# Mutations in an antibody Fv modelled against a HAD-IB family hydrolase

## The starting design

The starting design was an antibody Fv directed at a HAD-IB family hydrolase from Robiginitomaculaceae. All structures and binding changes were computed, not measured.

Target sequence: MRWSLMRRTRPDLEKMAGAFADAEIRSGLRPGGRAALAYHRDRGDHILIASAGVDLIVGPIAERLKVDGVVCTQMAWKADRLEDRFASENCYGDAKRAAVTSYLIANNLTGPTVFYTDSRADFALLPIMDQTIVVDPKAKTRADAQNLSLPIQHWAKSEGGFEPAPQMTKS

Starting Fv: VH: EVQLVESGGGLVQPGGSLRLSCAASGFTFNDYVLDWVRQAPGKGLEWVADVNLNDGEIIYNQRFKGRFTLSVDRSKNTLYLQMNSLRAEDTAVYYCARRFTFKPGTDYWGQGTLVTVSS VL: DIQMTQSPSSLSASVGDRVTITCKASQDVLFFLAWYQQKPGKAPKLLIYSAFKLETGVPSRFSGSGSGTDFTLTISSLQPEDFATYYCQQYWDKPYTFGQGTKVEIK

Backbone model:
Amino acid sequence: MRWSLMRRTRPDLEKMAGAFADAEIRSGLRPGGRAALAYHRDRGDHILIASAGVDLIVGPIAERLKVDGVVCTQMAWKADRLEDRFASENCYGDAKRAAVTSYLIANNLTGPTVFYTDSRADFALLPIMDQTIVVDPKAKTRADAQNLSLPIQHWAKSEGGFEPAPQMTKS
Amino acid sequence: EVQLVESGGGLVQPGGSLRLSCAASGFTFNDYVLDWVRQAPGKGLEWVADVNLNDGEIIYNQRFKGRFTLSVDRSKNTLYLQMNSLRAEDTAVYYCARRFTFKPGTDYWGQGTLVTVSS
Amino acid sequence: DIQMTQSPSSLSASVGDRVTITCKASQDVLFFLAWYQQKPGKAPKLLIYSAFKLETGVPSRFSGSGSGTDFTLTISSLQPEDFATYYCQQYWDKPYTFGQGTKVEIK
């Protein structure tokens, strides 16, 4: 994807990414994901997307989902042209944990956190999260979740896939 | 306050049986995993089995499967360890411990109950 | 089963000393490594979880580091109440397994 886009201007690429995001939201968002977003939005929770995807793709999706923030891989630009490199580290593993940590500090977010993931790569974030739920895992990630005794939810179900985590009580 | 109180230990002959109890209080029982961990005198720690109280899944250390059985009485918030065909090497302090199911890591241990297997 | 090997098996140290204990896993356990303190006749007490996170109420002189297979517990300035046996535990894959322990004694 990155090198196939290098010859296009930023406004053109943003238009293409917007159309892709519209299609992804129509067909790609699972019922449990819609329920989770609605639940947290109704509570007034701060909703953050943390993704290994690039800002060109993740940004429009996050905007249409009306989340409060995004942590993702930053693409490099020279004027309005995409460069053949990232402006930031890939937002995964330890780098994603560092970026999420910085985001929480910068936005003064000190309340309890609930983390949703379908990927073993995101387990690097568990040390900084209060609660973790594994969502629609493939077989290997499901086995890892079971070994850690983490809850598993099936957001692809048409109903009842999402259940809120227990409310955290600070003593 | 959080409490895990083990009981049921004692002296038993080889080949005998004991049932250990762990009475839990002071926390939302179903949000946790409860473990049994044992420690032979002067030796290290050995994980025996756990139950995830959120979904009811029980997992045993394979070396004890068939001799030790875990069960739960949710009405009493009590975990049981049924130990059969006991051997001298099963002599240990048996600890009950808990872990939060939404964040891994054991955060509380009971004081343990001593099982002695001797003729 | 993932084997956990601690070094040293015992050490003698004075109050105020910096103490380091290492733990090696036979396989990658990512960050799923805990450190426990145990005093004679007492249950283990959690000090560090997720390799580097300090448990609530544990003094800041305790710290953990490492990931994968190589982990370290550090006590920056040993206090009289720190003379105990220390265990690492992996909780990445069941059966969960512990190191053999490191006894910290008064010199």

Numbering is sequential along each chain, with HC marking the heavy chain and LC the light chain.

In CDR-H3, HC Phe102 lay against target Gln131, Ile133, Pro151, Ala165 and Pro166 and formed a backbone-to-backbone hydrogen bond with target Thr132. HC Phe100 rested on target Gln131, while HC Arg99 and HC Lys103 hydrogen-bonded to target Ser149 and the Met129 backbone, respectively.

LC Phe31, Phe32, Phe52 and Trp92 covered a largely helical surface that included target Phe123, Ala124, Leu126, Pro127 and Leu148. LC Asp93, Lys94 and Tyr96 added hydrogen bonds around target Asn147 and Ser149.

## LC Leu30Glu

LC Leu30Glu, in CDR-L1, was predicted to impair binding severely. The leucine had no steady target contact, yet the glutamate variant could not be placed confidently on the target. Direct contacts did not explain this loss.

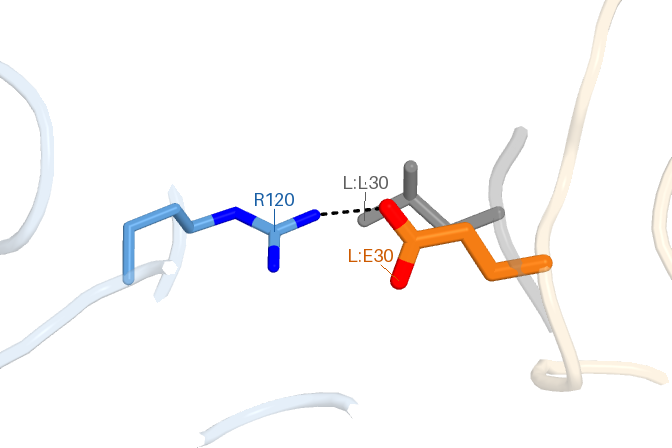
LC Leu30Glu is shown with target Arg120, with the old side chain in gray, the new one in orange and target residues in blue. These views use one predicted model apiece and draw its polar contacts as dashes; the description keeps to bonds found in a majority of the models.

## HC Asn52Glu

The CDR-H2 mutation HC Asn52Glu was predicted to diminish binding sharply. Asparagine had only grazed target Ser149, and glutamate yielded no reliable complex. A longer, charged side chain may have fitted poorly beside this target loop.

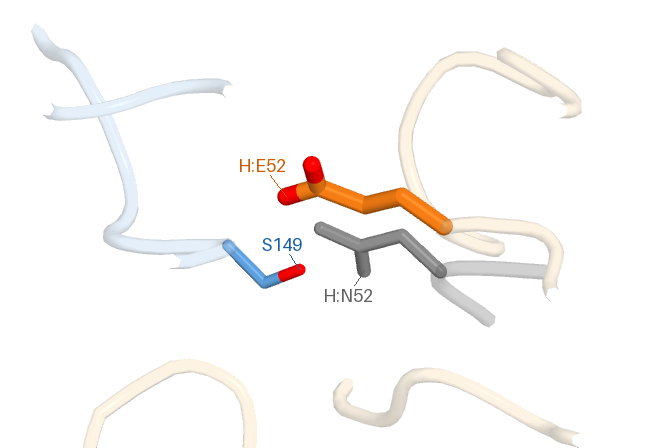
HC Asn52Glu is shown with target Ser149.

## HC Glu57Arg

Reversing a CDR-H2 charge with HC Glu57Arg was predicted to impair binding greatly. The glutamate had made only marginal contact with target Gln146, and arginine left the binding mode uncertain. Charge or bulk may have mattered, but so faint a contact offered little explanation.

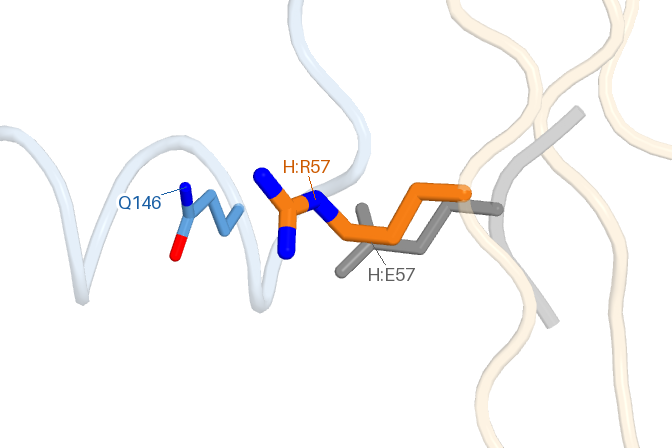
HC Glu57Arg is shown with target Gln146.

## HC Thr101Ser

Removing a methyl group in CDR-H3 through HC Thr101Ser was predicted to boost binding substantially. Both residues only brushed target Ser149, Leu150 and Pro151, and nearby HC Lys103 stopped packing against target Asp130. These contacts did not account for the gain. The variant became the running best.

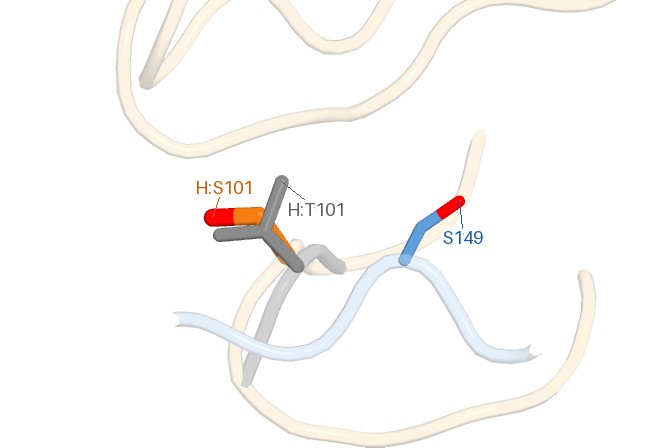
HC Thr101Ser is shown with target Ser149.

## HC Lys103Val

With HC Lys103Val, also in CDR-H3, the model predicted severely diminished binding. Lysine had hydrogen-bonded to the backbone of target Met129, whereas valine gave no dependable placement. A short, branched hydrocarbon cannot replace lysine's reach or its donor group, which probably contributed to the loss.

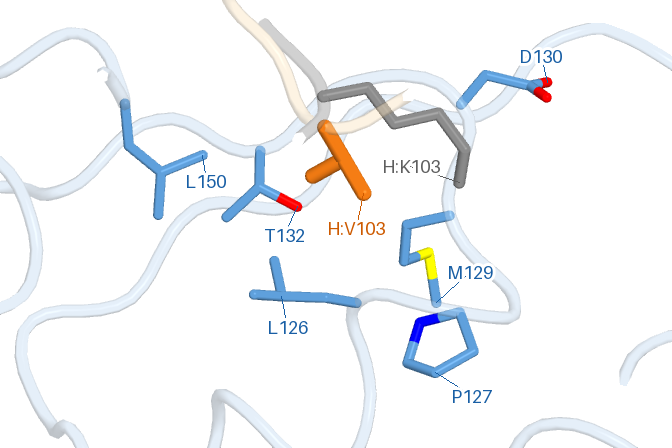
HC Lys103Val is shown with target residues including Met129 and Asp130.

## LC Tyr96Leu

LC Tyr96Leu, in CDR-L3, was predicted to impair binding markedly. Tyrosine had hydrogen-bonded to the backbone of target Asn147, but leucine kept no steady contact. HC Pro104 also lost its packing on target Leu126. The tyrosine may therefore have both supplied a polar anchor and supported the neighbouring CDR-H3.

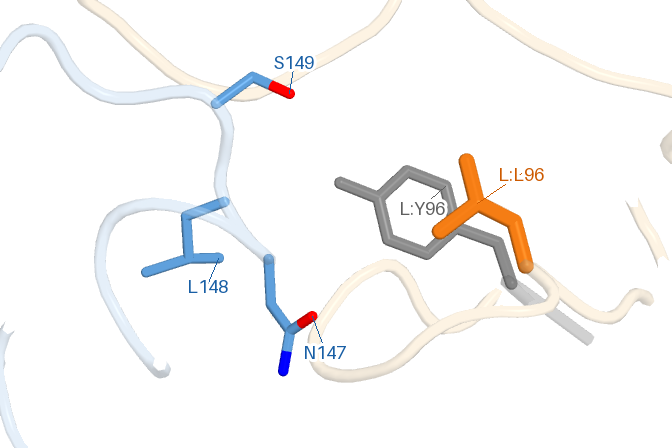
LC Tyr96Leu is shown with target Asn147, Leu148 and Ser149.

## LC Phe52His

In CDR-L2, LC Phe52His was predicted to diminish binding greatly. Phenylalanine had rested against target Arg97 and Pro127, and histidine held neither contact, although HC Val33 gained packing on target Ser149. The smaller, more polar ring was probably a poorer partner for the proline ring and the arginine side chain.

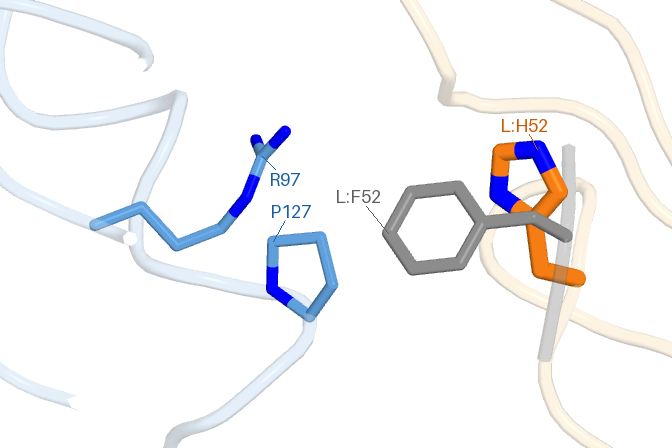
LC Phe52His is shown with target Arg97 and Pro127.

## HC Phe100Tyr

Adding a hydroxyl in CDR-H3 through HC Phe100Tyr was predicted to improve binding. Phenylalanine had simply packed against target Gln131, whereas tyrosine hydrogen-bonded to it. Keeping the ring while offering the glutamine a polar partner plausibly explained the gain. This mutation joined HC Thr101Ser in the running best.

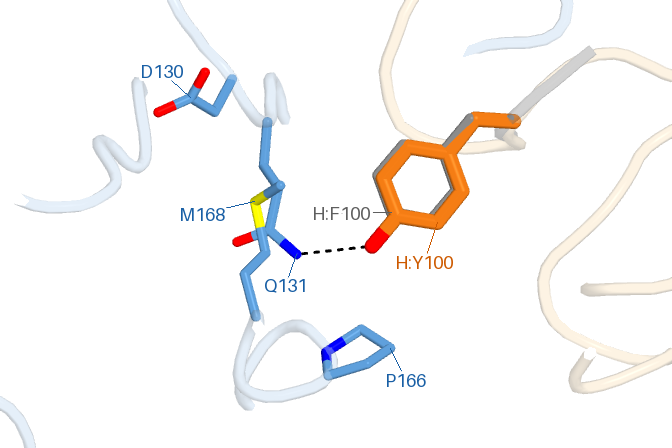
HC Phe100Tyr is shown with target Asp130, Gln131, Pro166 and Met168.

## LC Phe32Leu

The model predicted that LC Phe32Leu, in CDR-L1, would impair binding. Phenylalanine had spanned target Phe123, Leu126 and Leu148, but leucine reached only Leu148. HC Pro104 again lost contact with target Leu126. Hydrophobicity alone seemed insufficient here, since the broader ring covered more of the nonpolar patch.

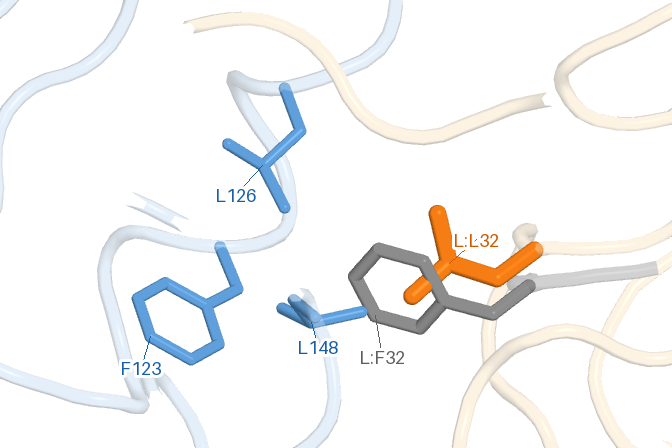
LC Phe32Leu is shown with target Phe123, Leu126 and Leu148.

## HC Asn54Tyr

HC Asn54Tyr, in CDR-H2, was predicted to boost binding. Asparagine had scarcely reached target Pro151, while tyrosine packed against it. Aromatic faces pair well with proline rings, and this added contact probably supplied the benefit. The mutation was carried into the running best.

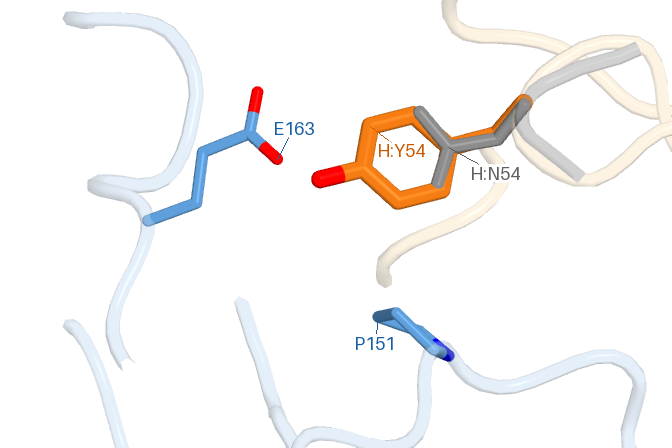
HC Asn54Tyr is shown with target Pro151 and Glu163.

## HC Phe102His

The CDR-H3 mutation HC Phe102His was predicted to impair binding severely. Phenylalanine had occupied the surface formed by target Gln131, Ile133, Pro151, Ala165 and Pro166, with its backbone bonded to target Thr132. Histidine produced no trustworthy complex, suggesting that a smaller, polar ring did not suit this mostly nonpolar site.

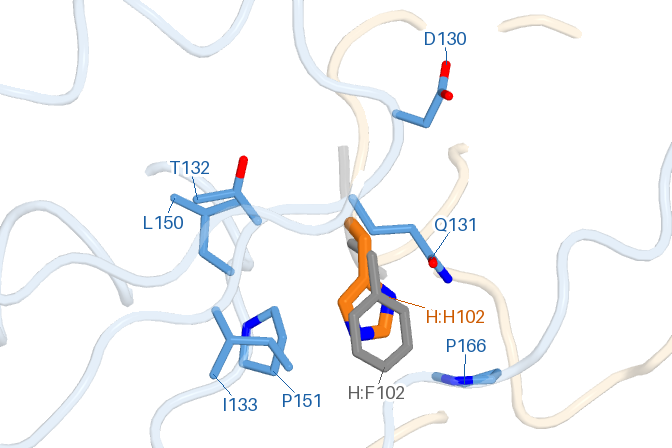
HC Phe102His is shown with target residues including Gln131, Thr132, Ile133, Pro151 and Pro166.

## LC Phe31Ile

LC Phe31Ile, in CDR-L1, was predicted to leave binding essentially unchanged. Phenylalanine had contacted target Ala124, whereas isoleucine contacted target Pro127, and HC Lys103 gained a hydrogen bond to the target Leu126 backbone. The new contacts may have offset the lost one. The running best kept phenylalanine.

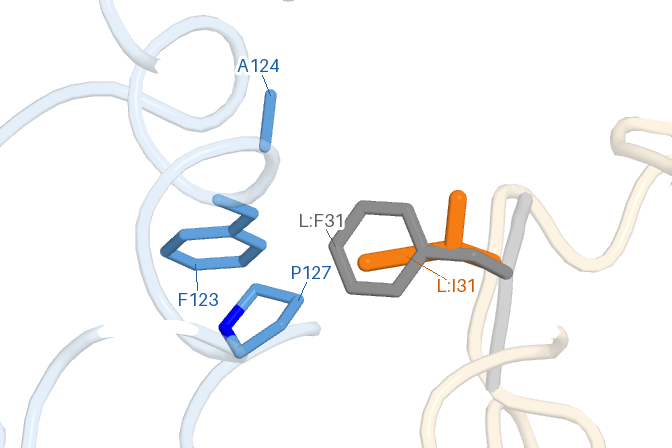
LC Phe31Ile is shown with target Phe123, Ala124 and Pro127.

## HC Phe102Thr

Binding was predicted to diminish sharply with HC Phe102Thr in CDR-H3. The phenylalanine's broad packing around target Ile133 and Pro151 gave way to an uncertain binding mode. Threonine's branched shape suits extended backbones, but it was probably too small and polar to cover this surface.

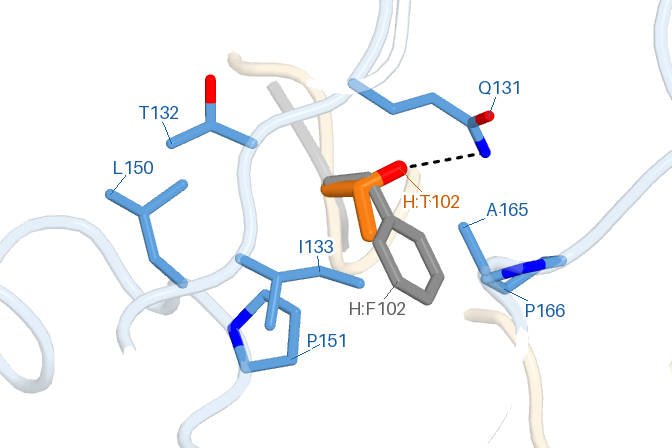
HC Phe102Thr is shown with target residues including Ile133, Pro151, Ala165 and Pro166.

## HC Ser101Ala

HC Ser101Ala was predicted to have little effect on binding. Like serine, alanine at this CDR-H3 position only skimmed target Ser149, Leu150 and Pro151, so the hydroxyl appeared dispensable. Serine remained in the running best.

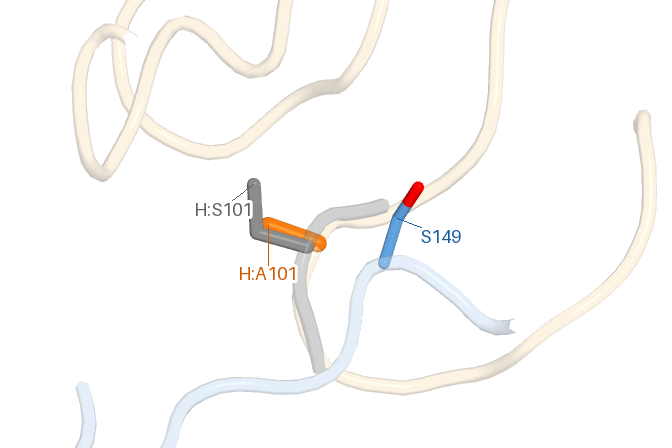
HC Ser101Ala is shown with target Ser149.

## HC Phe102Ser

Placing serine in CDR-H3 through HC Phe102Ser was predicted to impair binding greatly. As with histidine and threonine, no confident complex emerged. All three could in principle form the backbone hydrogen bond to target Thr132, so the common problem was probably the loss of phenylalanine's large nonpolar face.

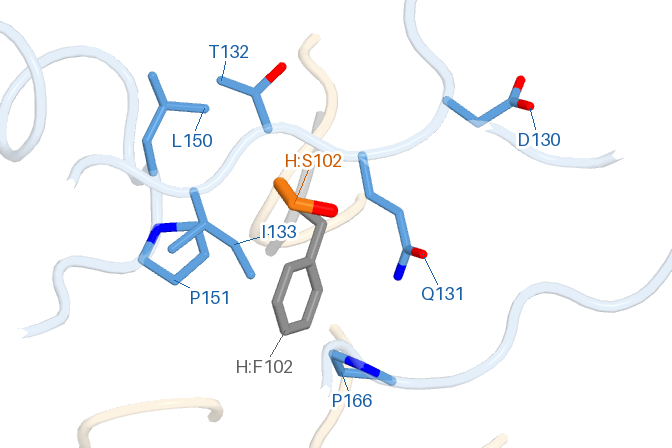
HC Phe102Ser is shown with target residues including Thr132, Ile133, Pro151 and Pro166.

## HC Ser101Thr

Restoring the original CDR-H3 residue with HC Ser101Thr was predicted to leave binding about the same, and the running best kept serine. In place of serine's glancing contacts, threonine hydrogen-bonded to the target Ser149 backbone, while HC Asp31 lost its packing on target Pro166. Serine's earlier large advantage thus did not recur alongside HC Tyr54 and Tyr100. It may have depended on the surrounding sequence or reflected variability in the predictions.

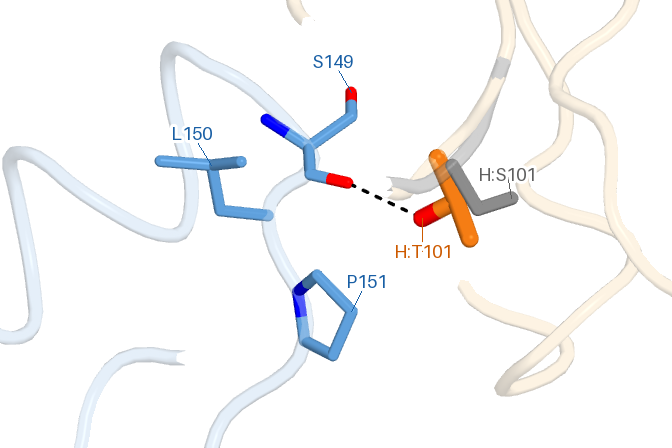
HC Ser101Thr is shown with target Ser149, Leu150 and Pro151.

## The best design

The best design combined HC Asn54Tyr, HC Phe100Tyr and HC Thr101Ser with an unchanged LC. It was predicted to improve binding greatly over the start, and its interface was modelled with confidence.

Final Fv: VH: EVQLVESGGGLVQPGGSLRLSCAASGFTFNDYVLDWVRQAPGKGLEWVADVNLYDGEIIYNQRFKGRFTLSVDRSKNTLYLQMNSLRAEDTAVYYCARRYSFKPGTDYWGQGTLVTVSS VL: DIQMTQSPSSLSASVGDRVTITCKASQDVLFFLAWYQQKPGKAPKLLIYSAFKLETGVPSRFSGSGSGTDFTLTISSLQPEDFATYYCQQYWDKPYTFGQGTKVEIK

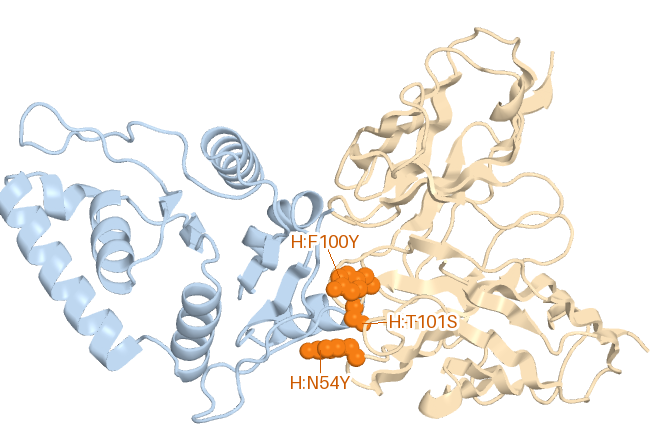
The final complex is shown with the target in pale blue, the binder in pale orange and the side chains that differ from the start as orange spheres.

## What the predictions favor against this target

The predictions favored aromatic side chains on the target's nonpolar surfaces. These were phenylalanine at HC 102 against target Ile133, Pro151, Ala165 and Pro166, at LC 32 against target Phe123, Leu126 and Leu148, and at LC 52 against target Arg97 and Pro127. Tyrosine was preferred to asparagine at HC 54, over target Pro151.

Polar sites favored side chains long enough to make a hydrogen bond: HC Tyr100 to target Gln131, HC Lys103 to the target Met129 backbone and LC Tyr96 to the target Asn147 backbone. HC Arg99 and LC Trp92, Asp93 and Lys94 also contributed contacts but were not varied.

There was more freedom at LC 31, which accepted isoleucine, and at HC 101, where serine, alanine and threonine were comparable once both new tyrosines were present.

The predictions argued against shrinking the rings at HC 102, LC 32 and LC 52, or replacing HC Lys103 and LC Tyr96 with aliphatic residues. They also disfavored glutamate at LC 30 or HC 52 and arginine at HC 57, so a position with little target contact could not be assumed to tolerate a change of charge.